# Antibody swaps across the helical face of MacpA

The antibody Fv covered a mostly helical surface of MacpA, a protein from Pseudomonadota. The patch brought together the N-terminal helix, the alanine-rich C-terminal helix and short stretches from the middle of the chain.

Target sequence: MNPERRNMYMEEIYTFVVSTLASSCKVQPGDIEPTTNLFADLGIDSVDFLDAVFCIEKHYDIRIPVGQWMSAVNEGNAAMTDYFVMEHFVAQIAARAAASA

Starting design: VH: EVQLVESGGGLVQPGGSLRLSCAASGFKPKYVDMNWVRQAPGKGLEWVGEIGSGEYSGTTHYAESVKGRFTISRDDSKNSLYLQMNSLKTEDTAVYYCARFIYFSVPNFPQDELPNPWGQGTTVTVSS VL: DIVMTQTPLSLSVTPGQPASISCKSSQSLLDSDGKTLLNWVLQKPGQSPQRLIYEASNRDSGVPDRFSGSGSGTDFTLKISRVEAEDVGVYYCMQLYDLPTFGQGTKLEIK

Predicted starting complex, target first:
């Protein structure tokens, strides 16, 4: 995708997620980049993260199955980076907003 | 289920105007790019334009053949997308589809759960 | 705009025989994240278009494995290893790298 169009397509979701993480997880928006690992780089508390997830779920009217993600990682069927690097996390949200009933 | 339903097609004279509607269900079009595609009788698919995600304006882009004459808008309260067609020409005669295109891949997300719906189409005929 | 050129525009195939459709883009469709933003779309008679292949080579769910997509950069191919009667329709390549554009379409018929 043309880089400008790619940024436009996901810009709203990315911006909202940054704002929500900053507010719920007490991180600075400037510390969040597309390649940021939410746990390894920011040290986000898991309870605060779940609060952020709840806000995102309500805003987009979706389910974010964090429990299933963690089970897949623990079973060796996925990597943490598949879900919790910022650009992948935003893509997961965008996909669910696109698929949501 | 995810569905798109177009309406508002009809017969119009050259130089006239027509507004098409696209009603979305099973997702909120506010958060995704939406597209209009048309197909003239016996011809191939032609992209008409897009509206990006965004609460109050969304960025729009248009095919050169319709730029300045067609306008895409959305009403997020109604989960609806619109195509305002002005200064219509006989070459605008086509079936018009609204569609959602997916521009990204998602790690460990089944792609069959990312429906790429097209509506059933609505027919616009521009004729004297 | 990115021009998409399909060959052939029409194809008549005996059931059980292979088919191959070429699509060429006027510029590379390779995105900065390493994905090739080319889809194949099928429009069966009397139906709306439907996605068959995304990102050049990935089959959509429910698409039989006799369909395969390949290519990179500017040259792409859709292959059907054994054509069946249900495969009739018009096949389009489309790009999502920039403002979307379609190839002219390839009409597949059973002979």
């Amino acid at each position: 995708m043309n880089p400008e169009r790619r940024n436009m397509y996901m810009e709203e979701i990315y911006t909202f997620v940054v704002s929500t993480l900053a507010s719920s997880c007490k991180v600075q928006p400037g510390d969040i980049e597309p390649t940021t690992n939410l746990f390894a780089d920011l040290g986000i508390d898991s309870v605060d993260f779940l609060d952020a997830v709840f806000c995102i779920e309500k805003h987009y009217d979706i389910r974010i199955p964090v429990g299933q993600w963690m089970s897949a990682v623990n079973e060796g069927n996925a990597a943490m980076t598949d879900y919790f690097v910022m650009e992948h996390f935003v893509a997961q949200i965008a996909a669910r907003a696109a698929a949501s009933a | 289920e995810v569905q798109l339903v177009e309406s508002g097609g009809g017969l119009v004279q050259p130089g006239g105007s027509l507004r098409l509607s696209c009603a979305a269900s099973g997702f909120k079009p506010k958060y995704v790019d939406m597209n209009w595609v048309r197909q003239a009788p016996g011809k191939g698919l032609e992209w008409v334009g897009e509206i990006g995600s965004g609460e109050y304006s969304g960025t729009t882009h248009y095919a050169e053949s319709v730029k300045g004459r067609f306008t895409i808008s959305r009403d997020d309260s109604k989960n609806s997308l619109y195509l305002q067609m002005n200064s219509l020409k006989t070459e605008d005669t086509a079936v018009y589809y609204c569609a959602r295109f997916i521009y990204f891949s998602v790690p460990n997300f089944p792609q069959d759960e990312l429906p790429n719906p097209w509506g059933q189409g609505t027919t616009v005929t521009v004729s004297s | 705009d990115i021009v998409m050129t399909q060959t052939p525009l029409s194809l008549s195939v005996t059931p059980g025989q292979p088919a191959s459709i070429s699509c060429k883009s006027s510029q590379s469709l390779l995105d900065s994240d390493g994905k090739t933003l080319l889809n194949w779309v099928l429009q069966k008679p009397g139906q709306s278009p439907q996605r068959l292949i995304y990102e050049a080579s990935n089959r959509d769910s429910g698409v039989p494995d006799r369909f395969s997509g390949s290519g990179s950069g500017t040259d792409f191919t859709l292959k059907i290893s054994r054509v069946e009667a249900e495969d009739v329709g018009v096949y389009y390549c489309m790009q999502l790298y920039d403002l979307p554009t379609f190839g002219q379409g390839t009409k597949l018929e059973i002979k």

All structures were computer models, and effects on binding were predicted from them rather than measured. Numbering is sequential along each chain. Antibody residues carry a VH or VL label, and unlabelled residues belong to MacpA.

## CDR-H1 and the target's tyrosines

The first mutant was VH Y31->K/D33->F. Originally, VH Y31 lay against Y60 and A97, and VH D33 against Y9. Predicted binding was about the same, so the start remained the working design. The lysine kept A97 and hydrogen-bonded to S100 and the backbone of Y60 and D61, while the phenylalanine met Y9. These gains may have been offset by the loss of the tyrosine ring and of a salt bridge between VL D33 and R6.

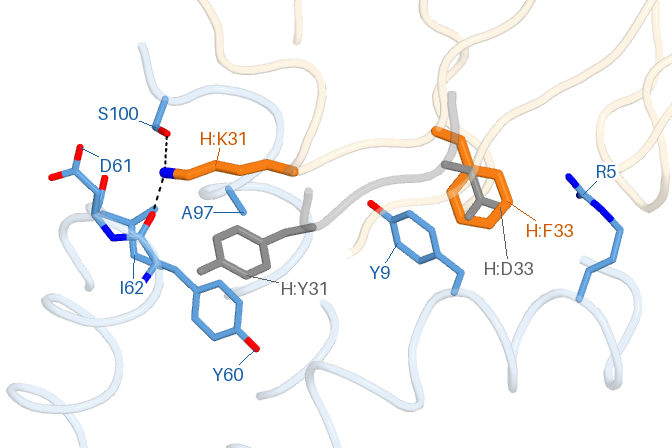
VH Y31->K/D33->F, with old side chains in gray, new ones in orange and target residues, including Y9, Y60, D61 and A97, in blue. The close-ups each come from a single predicted structure, whose polar contacts are dashed; the text follows the consensus of the predictions, so the two can differ.

VH Y31->Q/D33->R replaced the same neighbours of Y60, A97 and Y9. This time predicted binding was much weaker. No reliable pose emerged, so contacts could not explain why.

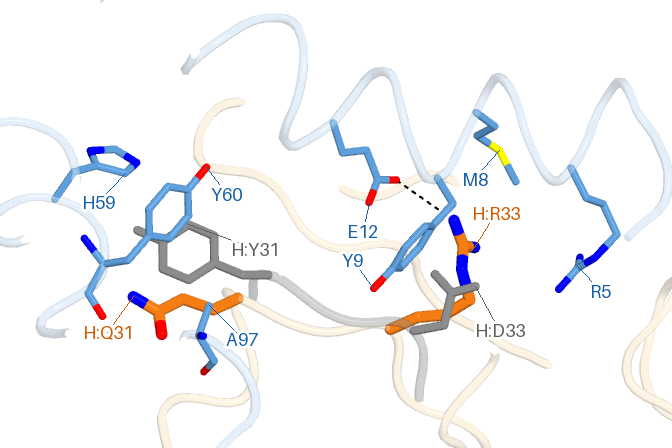
VH Y31->Q/D33->R near R5, Y9, Y60 and A97.

## Along the C-terminal helix

VH N108->G/F109->Y changed an asparagine that hydrogen-bonded to D82 and touched Y83, and a phenylalanine resting on A95 and R96. Binding was predicted to be weaker. The complex could not be modelled with confidence, though glycine may have loosened the loop, or the added hydroxyl may have been awkward to bury.

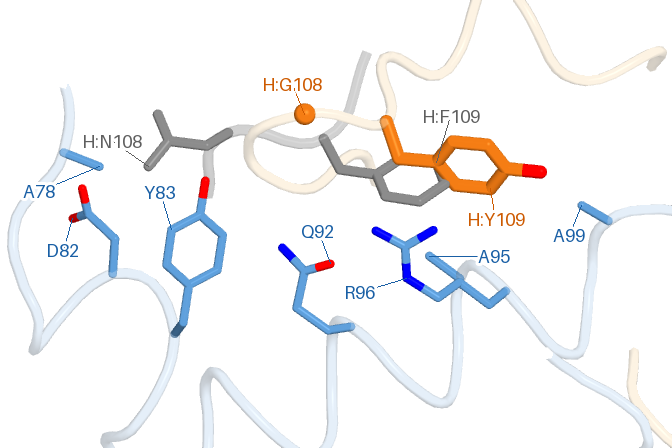
VH N108->G/F109->Y beside D82, Y83, A95 and R96.

In VH G26->M/F109->W, the same ring over A95 and R96 was swapped along with a glycine that grazed A99, S100 and A101. The pair weakened predicted binding. Both swaps added bulk, but with the pose uncertain, crowding was only a guess.

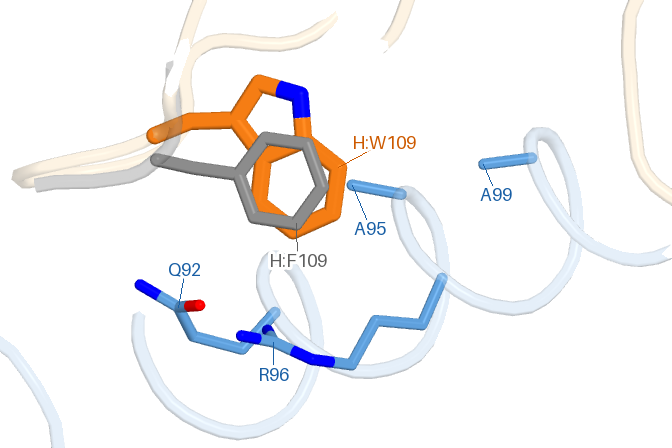
VH F109->W with Q92, A95, R96 and A99.

## Around the N-terminal helix

Next came VH V32->P/Y103->F. The valine had touched A98, while the tyrosine had contacted M1 and Y9 and hydrogen-bonded to R5. Predicted binding was stronger, and this became the working design. The proline now sat against Y9 and the phenylalanine against Y9 and M10. VH Y31 also reached Y9, VH K28 hydrogen-bonded to the D61 backbone, and VH P115 met S100. A largely nonpolar enclosure for Y9 plausibly outweighed the losses, which included the R5 hydrogen bond and the VL D33 salt bridge to R6. Neither swap was tested alone.

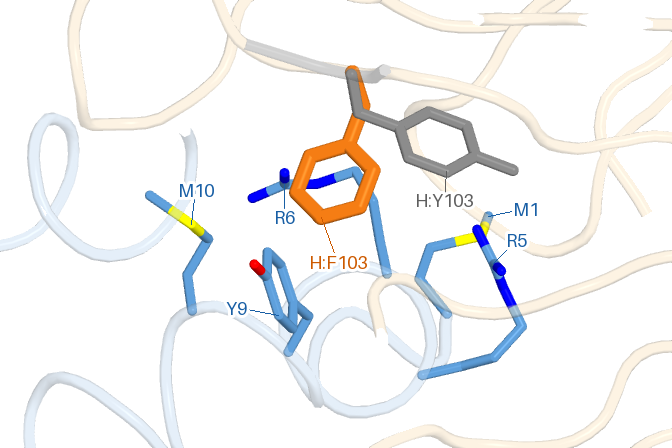
VH Y103->F among M1, R5, R6, Y9 and M10.

VH S53->R/T59->V altered residues that now only brushed Y9 and M8, respectively. The result was weaker predicted binding. Yet the arginine touched Y9 and I13, hydrogen-bonded to the Y9 backbone and formed a salt bridge with E12, and the valine settled on M8. VH Y31 lost Y9 and VH P115 lost S100, so the new contacts may have displaced more useful ones.

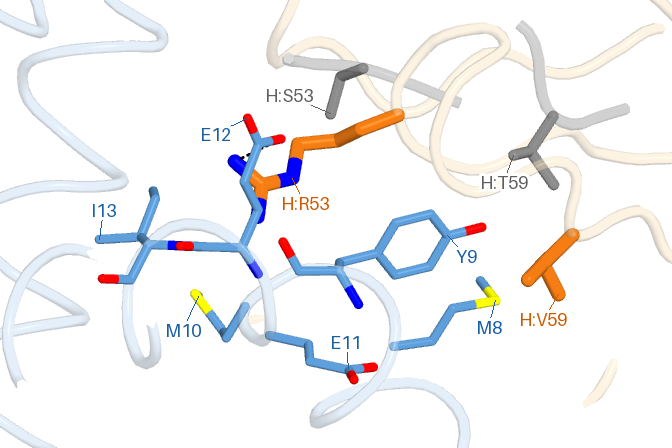
VH S53->R/T59->V alongside M8, Y9, E12 and I13.

## The heavy-chain loops across both helices

VH E50->W/P107->H replaced a glutamate lying against R5 and a proline that touched D82 and H88 and hydrogen-bonded through its backbone to Q92. Predicted binding became far weaker, with no dependable pose. A bulky ring may have suited the positive R5 poorly, or CDR-H3 may have needed the proline's rigidity.

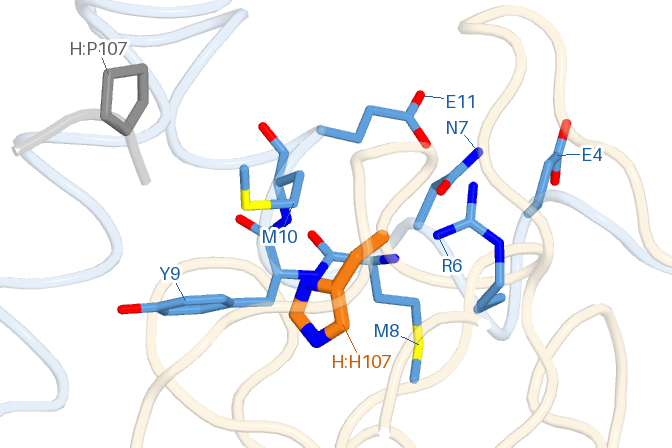
VH P107->H laid onto the working design's pose, with R6, N7, M8 and Y9 among the residues drawn.

Before VH S53->N/Y56->K, the serine skimmed Y9 and the tyrosine covered M8 and E12. This mutant was predicted to bind more weakly. The asparagine reached Y9, but the lysine found no lasting partner. VH K28 traded its hydrogen bond to D61 for a salt bridge, and the VH G54 backbone bonded to E12. These polar gains apparently did not repay the lost ring packing and the lost contact between VH P115 and S100.

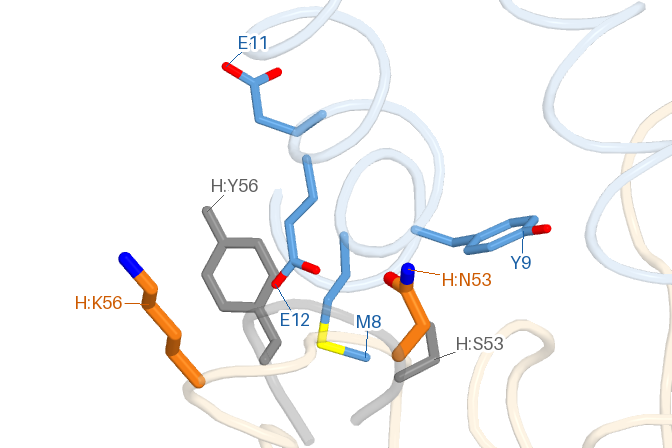
VH S53->N/Y56->K near M8, Y9, E11 and E12.

VH Y31->F/F104->I changed two rings flanking Y9. The tyrosine also touched Y60 and A97, and the phenylalanine M10, A94 and A95. Much weaker predicted binding followed. VH F31 held no stable contact, and VH I104 gained A91 but lost M10. Packing against A98, A99 and S100 by VH R100 and VH P115 also disappeared. The hydroxyl, the broad CDR-H3 ring or both may have helped seat the loops.

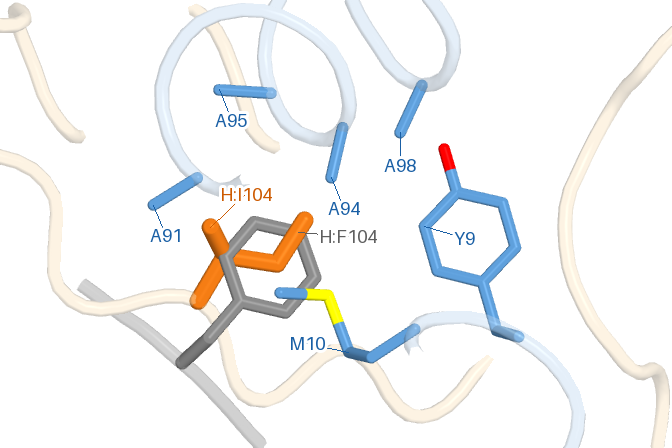
VH F104->I with Y9, M10, A91, A94 and A95.

VH E50->W/V106->S involved the glutamate beside R5 and a valine nestled against A91, Q92 and A95. Binding was predicted to be far weaker, and the pose was unresolved. Tryptophan was the suspect shared with the earlier VH E50 mutant, although serine would also be expected to cover alanine methyl groups less well than valine.

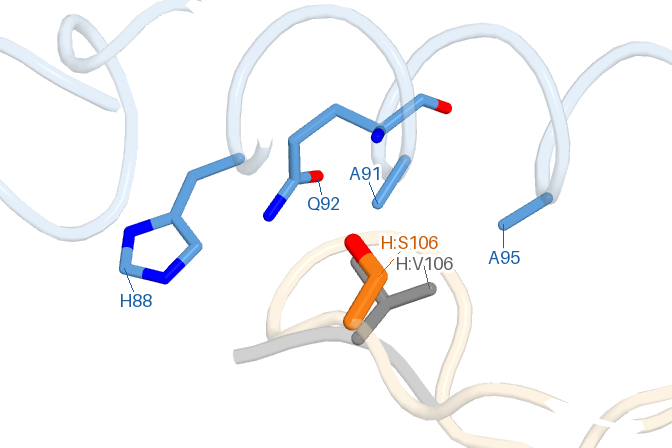
VH V106->S laid onto the working design's pose, beside H88, A91, Q92 and A95.

## CDR-H1 and CDR-H2 facing R5 and M8

VH D33->N/G52->L changed an aspartate in glancing contact with R5 and M8 and a glycine that just reached M8. Predicted binding was much weaker. Neither new side chain made more than a marginal contact, and the antibody shifted, gaining light-chain bonds to M1 and R6 while losing heavy-chain contacts with D61, A98 and A99. Perhaps leucine did not fit the space left by glycine.

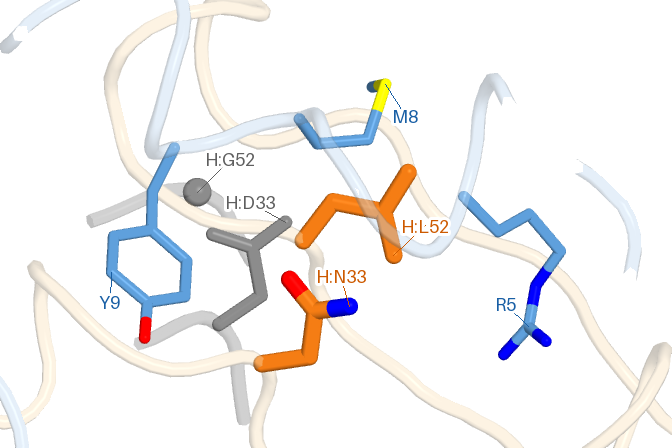
VH D33->N/G52->L near R5, M8 and Y9.

VH D33->F/S57->T swapped that same aspartate and a serine with no persistent target contact. Predicted binding came out stronger, and both swaps joined the working design. The phenylalanine only grazed R5 and Y9, and the threonine had no steady partner, so direct contacts explained little. Farther away, VH F109 and VH L114 gained A99, while VH P107 lost H88 and VH N108 lost hydrogen bonds to D82 and Y83. The benefit may have come indirectly, from CDR-H3 resettling toward the C-terminus.

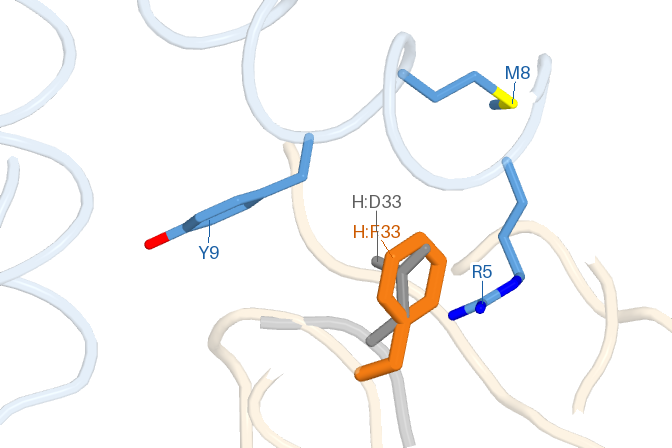
VH D33->F beside R5, M8 and Y9.

## The rings around Y9 and neighbouring CDR-L3

In VH F103->Q/VL L96->Y, the outgoing phenylalanine had lain against R6 and Y9, and the leucine had lightly touched R5 and R6. The mutant had far weaker predicted binding. The new tyrosine met R6, but the glutamine made no lasting contact and VH P115 lost A99. A flexible polar side chain was probably a poor substitute for a ring beside Y9.

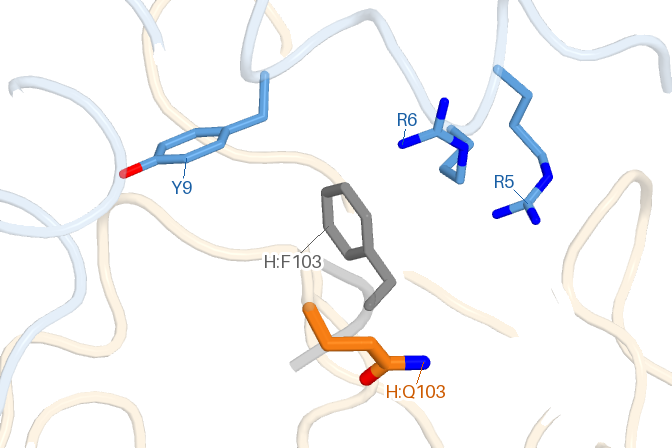
VH F103->Q with R5, R6 and Y9.

VH Y31->T/G54->R exchanged a tyrosine spanning Y9, Y60, A97 and A98 and a glycine at the edge of E12. Predicted binding weakened sharply. Neither replacement engaged the target steadily. VH F33 gained Y9 and VH Y56 gained M8, but VH F103 lost Y9, and VH F109 and VH P115 lost A99. Threonine may have been too short for a gap that tyrosine, and earlier lysine, could cross.

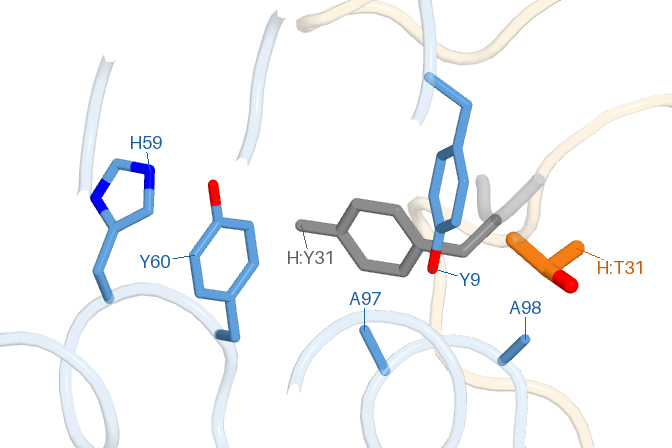
VH Y31->T among Y9, H59, Y60, A97 and A98.

VH F104->V/VL Y97->F replaced the ring touching Y9, M10, A94 and A95, and a tyrosine that hydrogen-bonded to the M1 backbone and rested on P3. Here predicted binding was much weaker. The valine reached only A91, A94 and A95, and VL F97 touched M1 without the hydrogen bond. VH F103 also lost Y9, and VH V106 lost A95. Valine seemed too small to bridge the helices, though the light-chain swap may have shared the blame.

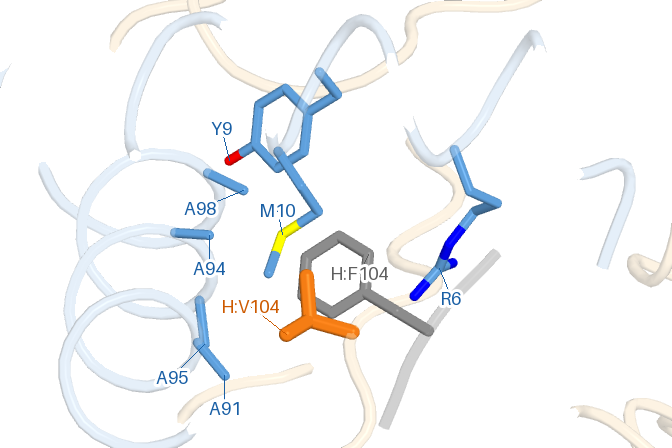
VH F104->V near Y9, M10, A91, A94 and A95.

## The whole interface

The best design carried VH V32->P/D33->F/S57->T/Y103->F, and its predicted binding was far stronger than the start's, with a confidently modelled interface.

Final design: VH: EVQLVESGGGLVQPGGSLRLSCAASGFKPKYPFMNWVRQAPGKGLEWVGEIGSGEYTGTTHYAESVKGRFTISRDDSKNSLYLQMNSLKTEDTAVYYCARFIFFSVPNFPQDELPNPWGQGTTVTVSS VL: DIVMTQTPLSLSVTPGQPASISCKSSQSLLDSDGKTLLNWVLQKPGQSPQRLIYEASNRDSGVPDRFSGSGSGTDFTLKISRVEAEDVGVYYCMQLYDLPTFGQGTKLEIK

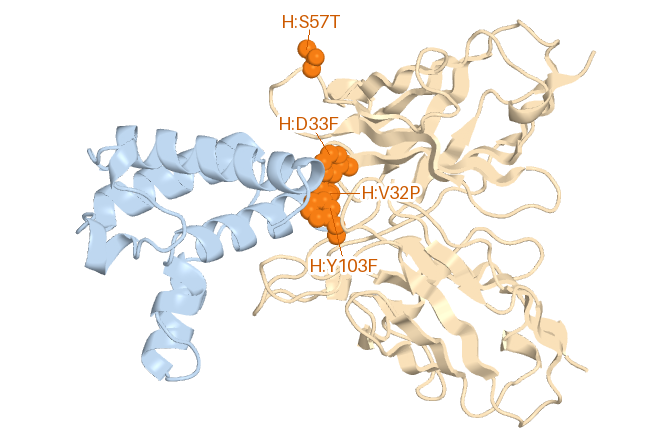
The final complex, with MacpA in pale blue, the antibody in pale orange and side chains that differ from the start as orange spheres.

The predictions favored surrounding Y9 with rings: tyrosine at VH 31, proline at VH 32 and phenylalanine at VH 103 and 104. The alanines of the C-terminal helix were covered by nonpolar VH F104, VH V106, VH F109 and VH L114. Acidic VH E50 and VL D31 paired with R5 and R6, while VH K28, VH R100 and VL Y97 hydrogen-bonded to the target's backbone. Phenylalanine at VH 33 appeared compatible despite little direct contact.

Because swaps came in pairs, warnings about single positions remained inferences. The predictions disfavored mutants that shrank VH F104, put polar glutamine or serine at VH 103 or 106, enlarged VH F109, or brought bulk to VH 50 or 52. Replacing VH Y31 was at best neutral, and extra polar contacts from CDR-H2 did not pay when existing packing was lost.